# Reshaping the interface of a minibinder against a Pandoravirus cupin

The starting design is a helical minibinder of 70 residues that rests its second and fourth helices against a cupin from Pandoravirus. All structures and binding effects described here come from computation, and none has been measured in a laboratory.

Target sequence: MATPKGTDTPGTPHTATDYTDADDEQEEVDSIIARLGMTQHAEGGYYATVNRVAPEAGSDRAPYSVIYFLLDRKQRSHWHRLDAAEVWFWHKGSPLEMSVSDTGERVDSTHVLGSDLTANQKLQVVVPRGAWQTARPVDGWTLVSCMMVPQFAWSGFTLAPPDWVPGVPI

Starting design: METYEQIFRRKIRELLQDGEYRDVAVGFTENFGNSISLLSDRKLKQAIDIVDAGLTPFDMMDRLFRLFMS

Folding the sequences together gives this model.
């Protein structure tokens, strides 16, 4: 994940100063959105549904759901909890910092998702059912898949107030 | 004769009876039910417009979350 950057070379026209690192980064994000058919998400970021699985007989909820999820540099997945387990699979881009709070009283764990296994980055993280979670890219954009077991439902989704952090009463 | 708050609450109750939108109505009420009485008439009118916009369940909830978190 190199940030393209122009430099001055004597006697050579250079076009790098006509494009900032932010413009190049936005072009990368826009390309991913277009290629994957992504749309904007309420909690921040962009998503695209990977699959649809029908609910089994006697259930209103499919056994699982999977999306692609993209966060750009300025976005995060704000503190929220779900009535289902969720697995995050890192695919590309910046490392992603995730924090988990089992009960909302404190941050119980922090993980960095990414490809650098020598730096203890993880390719996947499981967030237990009912735990509070948050995620943000460390530097740049991040593309992941998110799998929920069972399927995502709004009735099982709780978003914390905008300024809330674990340890503060809701 | 209804206030904007009464109109919006009635629309949420109607969504509870719609199988496609029931999940939205439940999720919204759990997250923001206690906030409805705190909204200005301007925001309540915006909330009513969101429910009436013909949005998918996901897009409706997305817009309502943005409004109530603003």
């Amino acid at each position: 994940m190199a940030t393209p950057k122009g430099t001055d070379t004597p006697g050579t026209p250079h076009t790098a100063t006509d494009y900032t690192d932010a413009d190049d980064e936005q072009e990368e994000v826009d390309s991913i959105i277009a290629r994957l058919g992504m749309t904007q998400h309420a909690e921040g970021g962009y998503y695209a549904t990977v699959n649809r699985v029908a609910p089994e007989a006697g259930s209103d909820r499919a056994p699982y759901s999977v999306i692609y999820f993209l966060l750009d540099r300025k976005q995060r997945s704000h503190w929220h909890r779900l009535d289902a387990a969720e697995v995050w699979f890192w695919h590309k881009g910046s490392p992603l910092e995730m924090s988990v709070s089992d009960t909302g009283e404190r941050v119980d764990s922090t993980h960095v998702l990414g490809s650098d296994l020598t730096a203890n980055q993880k390719l996947q993280v499981v967030v237990p059912r009912g735990a509070w979670q948050t995620a943000r890219p460390v530097d740049g954009w991040t593309l992941v898949s998110c799998m929920m077991v069972p399927q995502f439902a709004w009735s099982g989704f709780t978003l914390a107030p905008p300024d809330w952090v674990p340890g503060v009463p809701i | 004769m209804e206030t904007y708050e009464q109109i919006f609450r009635r629309k949420i109750r109607e969504l509870l009876q719609d199988g496609e939108y029931r999940d939205v109505a439940v999720g919204f009420t759990e997250n923001f039910g206690n906030s409805i009485s705190l909204l200005s008439d301007r925001k309540l009118k915006q909330a009513i417009d969101i429910v009436d916009a013909g949005l998918t369940p996901f897009d409706m909830m997305d817009r309502l979350f943005r409004l109530f978190m603003s």

Helix 2 makes mostly polar contacts. Its D23 hydrogen bonds to the target loop at W154 and S155, V26 leans on target S155, and N31 bonds to the backbone of target strand residues F157 and L159. Helix 4 is more hydrophobic. Its F58, M61 and F65 gather around target W154, while D62 meets target A42 and M69 lies against target L159.

Each design is compared with the reference, the best sequence up to that point, which is initially the starting design.

## V24M+D62H

This pair is predicted to be strongly advantageous. Binder V24 only grazes target W154, whereas the longer methionine rests against it. Binder H62 gives up the aspartate's packing and backbone hydrogen bond at target A42 and settles against target H41 and W154. Fuller burial of the tryptophan plausibly explains the gain, though neither mutation can be credited alone. Both enter the reference.

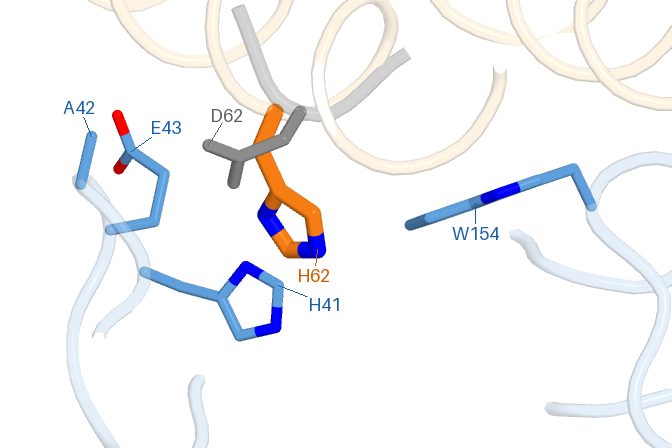
D62H near target H41, A42 and W154, with the old side chain gray, the new one orange and target residues blue. The close-ups each come from a single predicted structure, whose polar contacts are dashed; the text counts only contacts that most of the models share.

## H62Q

Glutamine is predicted to be tolerated, with little change either way. It keeps the contact with target H41 and exchanges the one with W154 for hydrogen bonds to the backbone of Q40 and A42. The new bonds may offset the lost ring packing. The reference keeps H62.

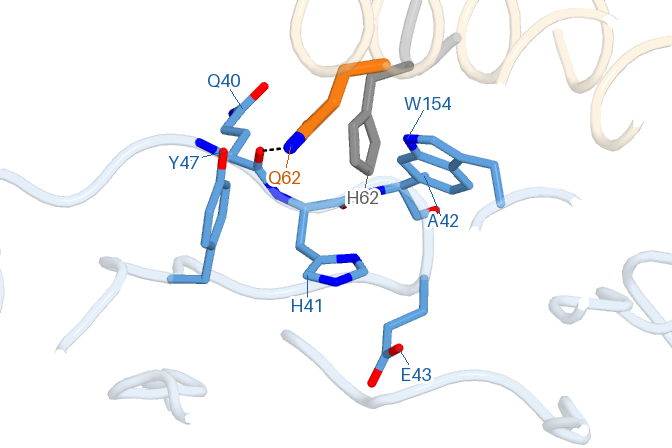
H62Q beside target Q40, H41, A42 and W154.

## E30P

The prediction for E30P is severely damaging. Binder E30 hardly reaches target S155, so there is little contact to lose, yet the mutant cannot be placed reliably on the target. Proline lacks the backbone NH that a helix needs and probably distorts helix 2.

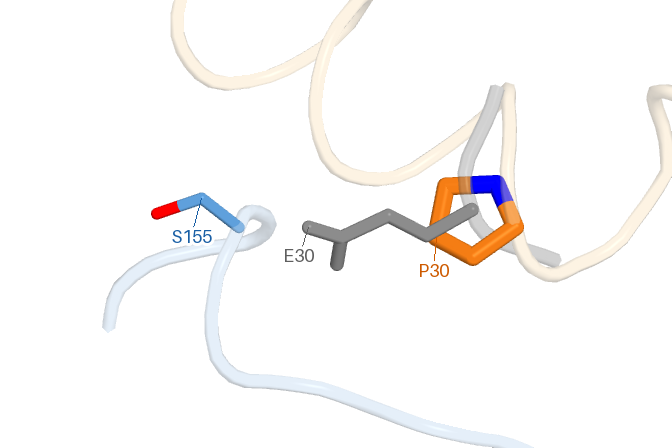
E30P next to target S155.

## D23W

Tryptophan here is predicted to be very damaging. Binder D23 fits against target A153 and W154 and hydrogen bonds to the backbone of W154 and S155, as well as the S155 side chain. The mutant's binding arrangement is uncertain, but a bulky indole is unlikely to reproduce the bonds of a small carboxylate. The reference stands.

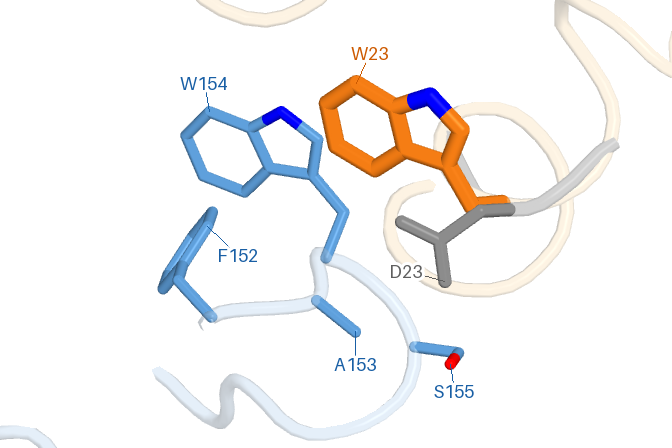
D23W laid onto the earlier design's pose, with target A153, W154 and S155.

## R66H+M69V

Together these mutations are predicted to be neutral. Binder R66 touches target A42 and bonds through its own backbone to target E43, while histidine both touches and bonds to E43. Shortening binder M69 to valine loses target P162 and most of the contact with L159. The effects may be small or may cancel, and neither mutation is kept.

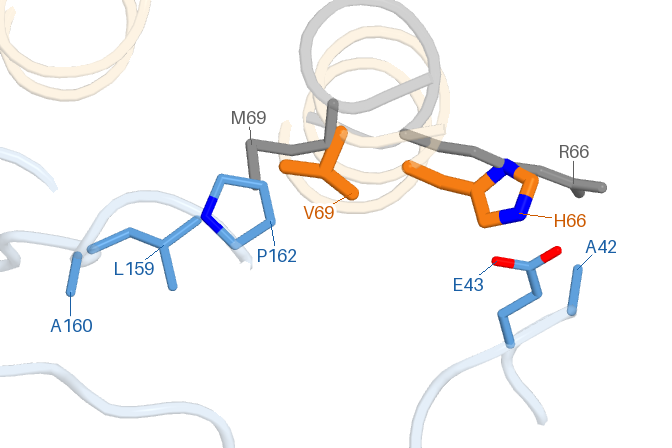
R66H+M69V with target A42, E43, L159 and P162.

## M61F

M61F is predicted to be highly damaging. Binder M61 nestles against target W154, and with phenylalanine no dependable arrangement emerges. Both side chains are hydrophobic, so shape is the likelier problem: methionine can bend around the tryptophan where a rigid ring may not fit. M61 stays.

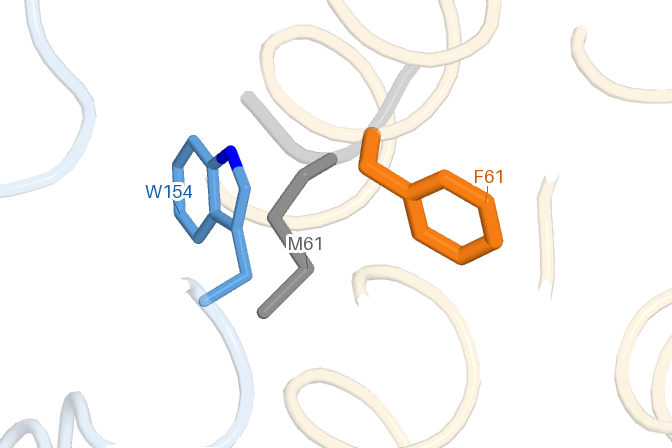
M61F beside target W154.

## V26S

Serine at this helix 2 position is predicted to be damaging. Binder V26 lies against target S155, which the smaller serine scarcely reaches. The valine's methyl groups seem to provide useful cover, even over a polar target residue. The reference retains valine.

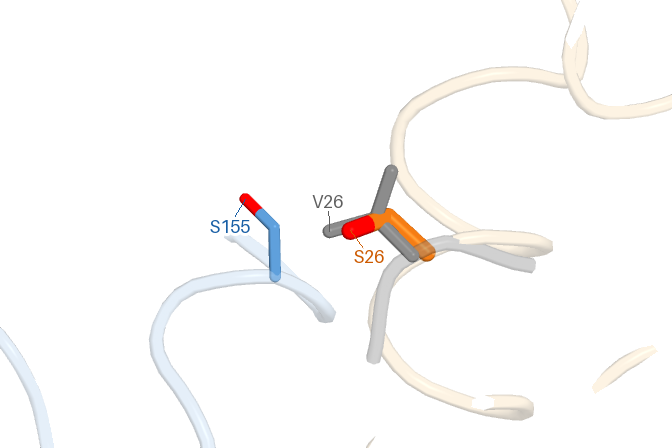
V26S next to target S155.

## E30K

This charge reversal is predicted to be advantageous. Where binder E30 only brushes target S155, lysine hydrogen bonds to the backbone of target S155 and F157 and to the T158 side chain. Its ammonium group can donate to carbonyl oxygens, which a carboxylate cannot, and this probably accounts for the gain. K30 joins the reference.

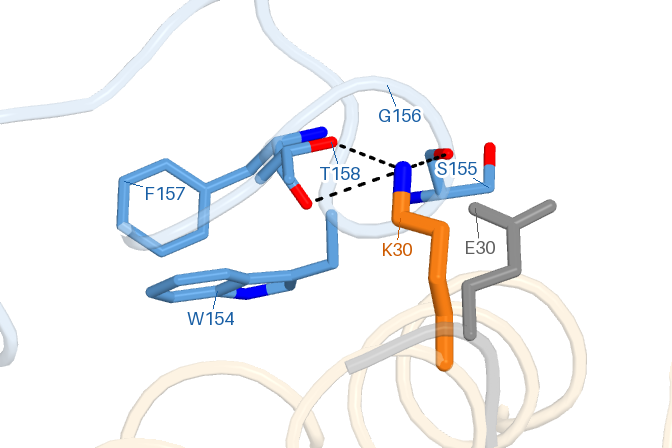
E30K with target S155, F157 and T158.

## D23T+G27S

The combination is predicted to be severely damaging, and the mutant has no trustworthy placement. Threonine may be unable to sustain the bonds from binder D23 to the target loop. Binder G27 lightly touches target W154 and S155, so serine could also crowd that loop. Their shares cannot be separated, and both are discarded.

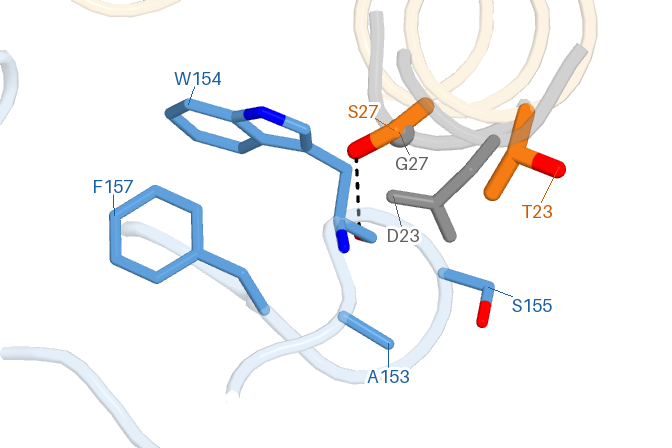
D23T+G27S near target A153, W154 and S155.

## G27N

Asparagine is predicted to be very damaging as a replacement for G27. The binder's glycine makes only faint contact with target W154 and S155, and the mutant's position on the target is unresolved. With D23 intact, the result suggests that having no side chain here lets helix 2 approach the loop closely. Glycine remains.

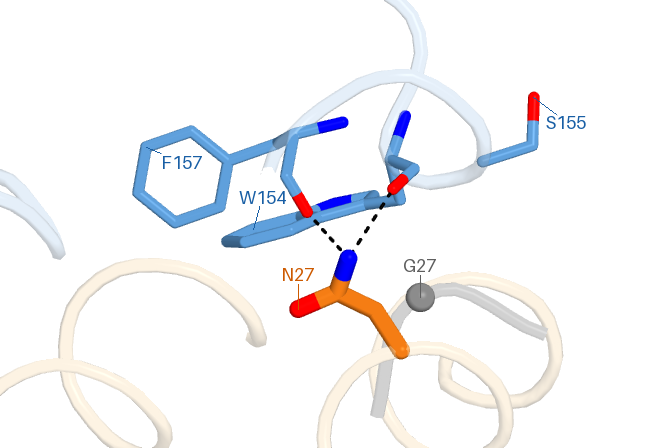
G27N with target W154, S155 and F157.

## D23L

D23L is predicted to be strongly damaging. Leucine touches target S155 and forms a bond to it from backbone to backbone, but the aspartate's side-chain hydrogen bonds disappear. Elsewhere, binder R22 gains a salt bridge to target D60, and binder H62 gains contact with target A42 and Y47. These additions apparently cannot make up for the loss, and the reference is unchanged.

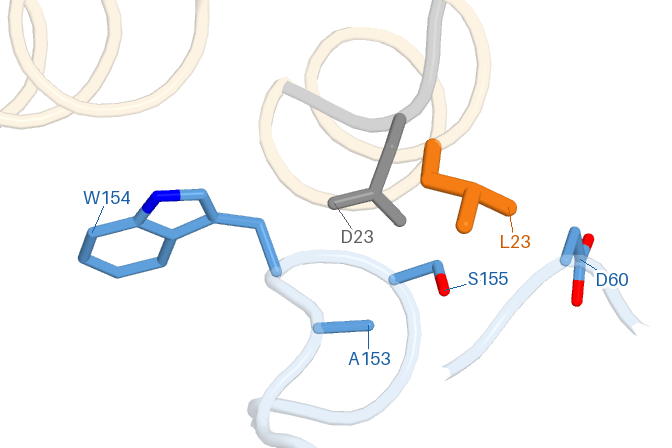
D23L with target D60, A153, W154 and S155.

## D23I+N31S

A heavily damaging effect is predicted for this pair. In the reference, binder D23 holds the target backbone at W154 and S155, and binder N31 holds it at F157 and L159. The mutant yields no reliable complex. Isoleucine has no polar side-chain atoms and serine has less reach than asparagine, so either could contribute. Neither is adopted.

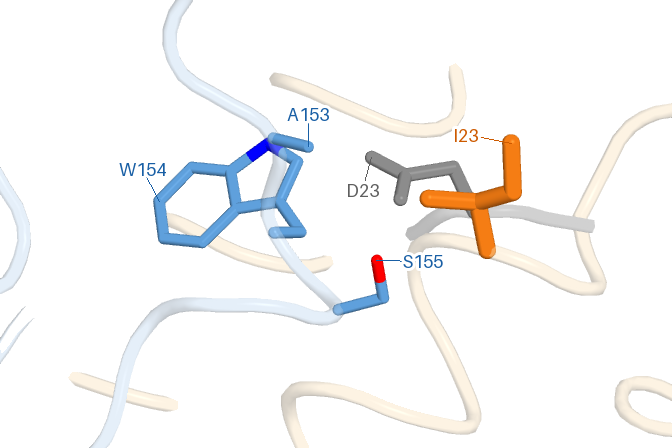
D23I beside target A153, W154 and S155.

## K30Y

Tyrosine is predicted to be damaging here. Its ring lies on target T158, but the lysine's hydrogen bonds to target S155, F157 and T158 are gone. This patch appears to reward a flexible, charged donor more than an aromatic surface, and K30 stays.

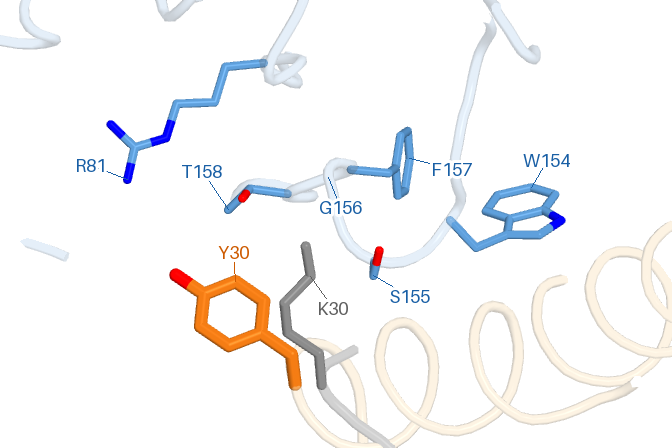
K30Y near target S155, F157 and T158.

## F65I

F65I is predicted to be advantageous. Binder F65 spreads across target A42, E43, F157 and L159 in the reference, whereas isoleucine concentrates on W154 and F157. A compact, branched side chain may fit these aromatic residues more snugly, although the contacts alone do not settle why it does better. I65 is carried forward.

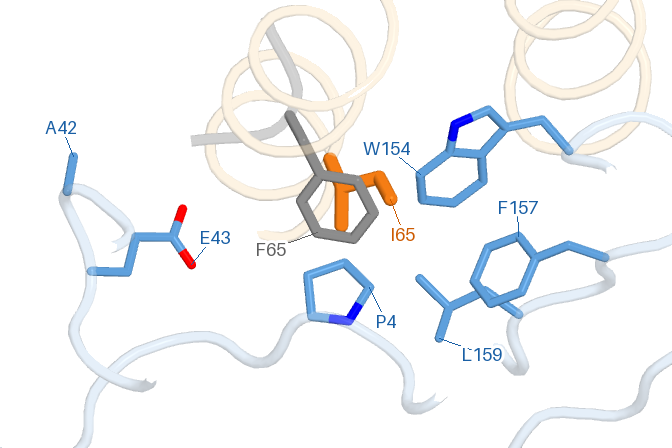
F65I among target A42, E43, W154, F157 and L159.

## D23M

With methionine, the predicted effect is severely damaging. The new side chain merely skims target A153, W154 and S155 and makes none of the aspartate's hydrogen bonds. Flexibility seems to be no substitute for a strong acceptor at this loop, and D23 is retained.

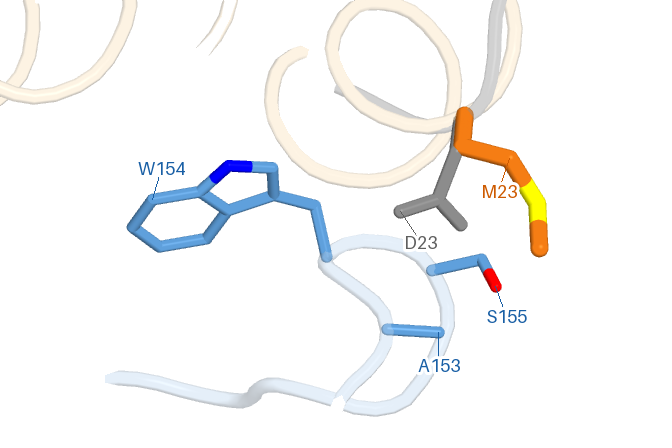
D23M with target A153, W154 and S155.

## M61Y+I65M

These helix 4 mutations are predicted to be highly damaging together. Binder Y61 still touches target W154 and adds F157, while binder M65 leaves those two residues for target A42, E43 and L159. The tyrosine may intrude on space that I65 fills, which would agree with the trouble a ring causes in M61F, but neither mutation is isolated here. Both are left behind.

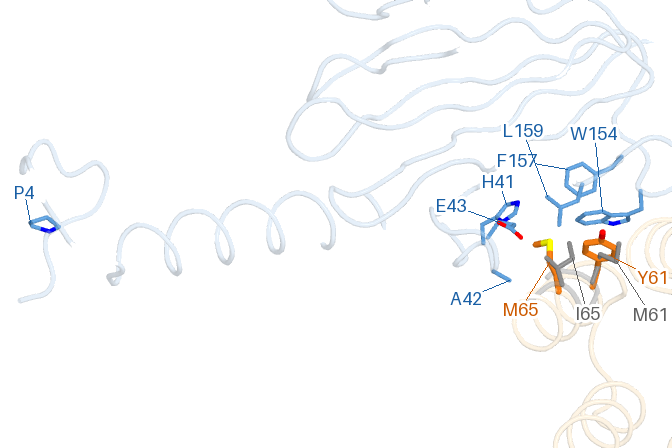
M61Y+I65M among target A42, E43, W154, F157 and L159.

## D23E

Lengthening the acid to glutamate is predicted to be damaging, though less so than the other replacements of D23. It preserves the hydrogen bonds to target W154 and S155 and lies against A153, W154 and S155. No lost contact explains the decline, but the extra methylene may strain the geometry. The reference keeps aspartate.

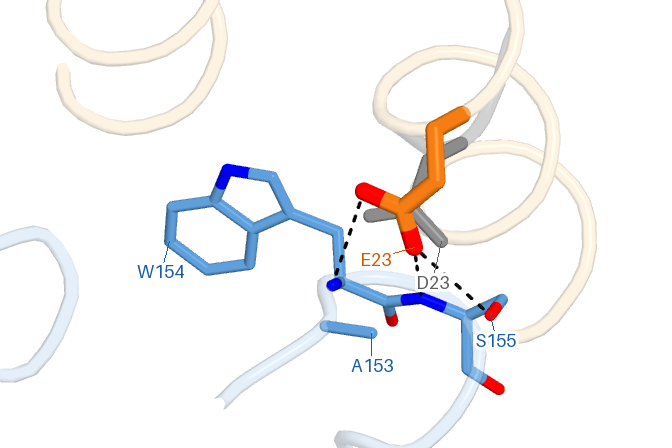
D23E beside target A153, W154 and S155.

## F58Y

The added hydroxyl is predicted to be tolerated, leaving the design about level with the reference. Binder Y58 keeps the ring's contacts with target H41, Y47 and W154, loses target M1 and gains no hydrogen bond. The shared ring probably does the work, and F58 stays.

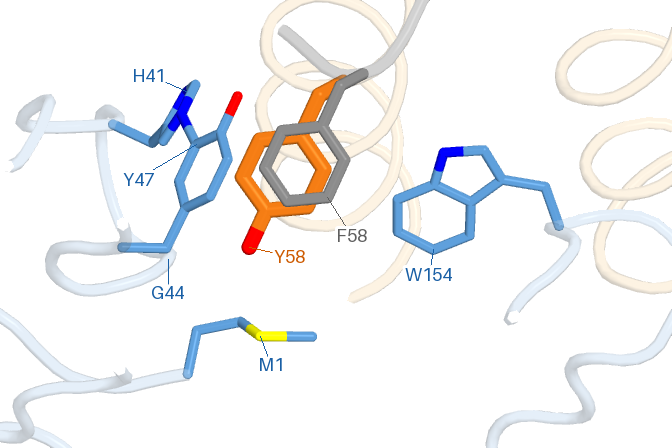
F58Y with target M1, H41, Y47 and W154.

## N31D

Turning this amide into an acid is predicted to be damaging. Binder N31 hydrogen bonds to the backbone of target F157 and L159, whereas aspartate only rests against T158. Binder K30 also loses its bond to the backbone of target S155. An amide can both donate and accept, which likely suits the strand better than a pure acceptor. N31 is kept.

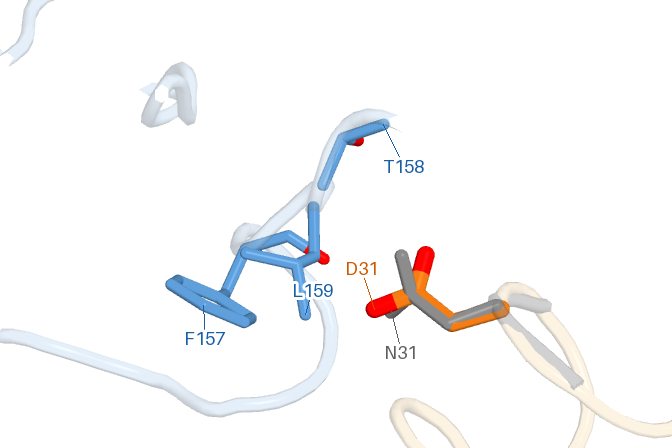
N31D along target F157, T158 and L159.

## V24M+E30K+D62H+F65I

The best design of the series carries these four mutations. Together they are predicted to be strongly advantageous over the start, and the interface is modelled with confidence.

Final design: METYEQIFRRKIRELLQDGEYRDMAVGFTKNFGNSISLLSDRKLKQAIDIVDAGLTPFDMMHRLIRLFMS

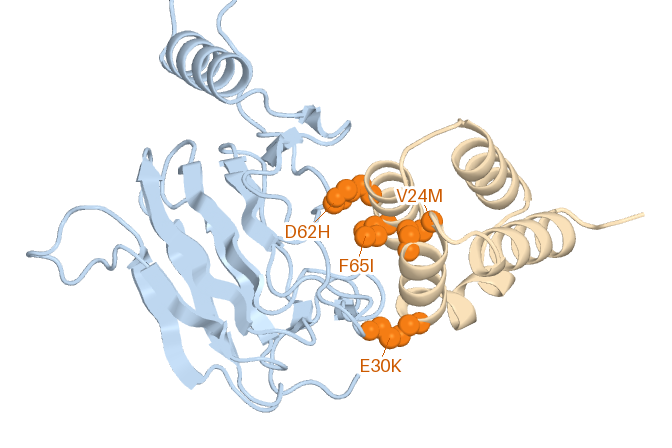
The final complex, with the target pale blue, the binder pale orange and side chains that differ from the start as orange spheres.

## What this target wants from a binder

The predictions favor precise hydrogen bonding to the target backbone from W154 to L159. On binder helix 2, this means a short carboxylate at D23, a flexible cationic donor at K30 and an amide at N31, with V26 covering target S155 and G27 apparently leaving room for the loop.

They also favor close packing around target W154, supplied by the binder's pliable M24 and M61, an aromatic ring at 58, H62 and the compact I65. There is some freedom on helix 4, where F58Y, H62Q and the pair R66H+M69V make little predicted difference.

The binder changes to avoid are replacing D23, even with glutamate, adding a side chain at 27, and putting a ring at 61. Proline or tyrosine at 30, serine at 26 and aspartate at 31 are also expected to weaken binding.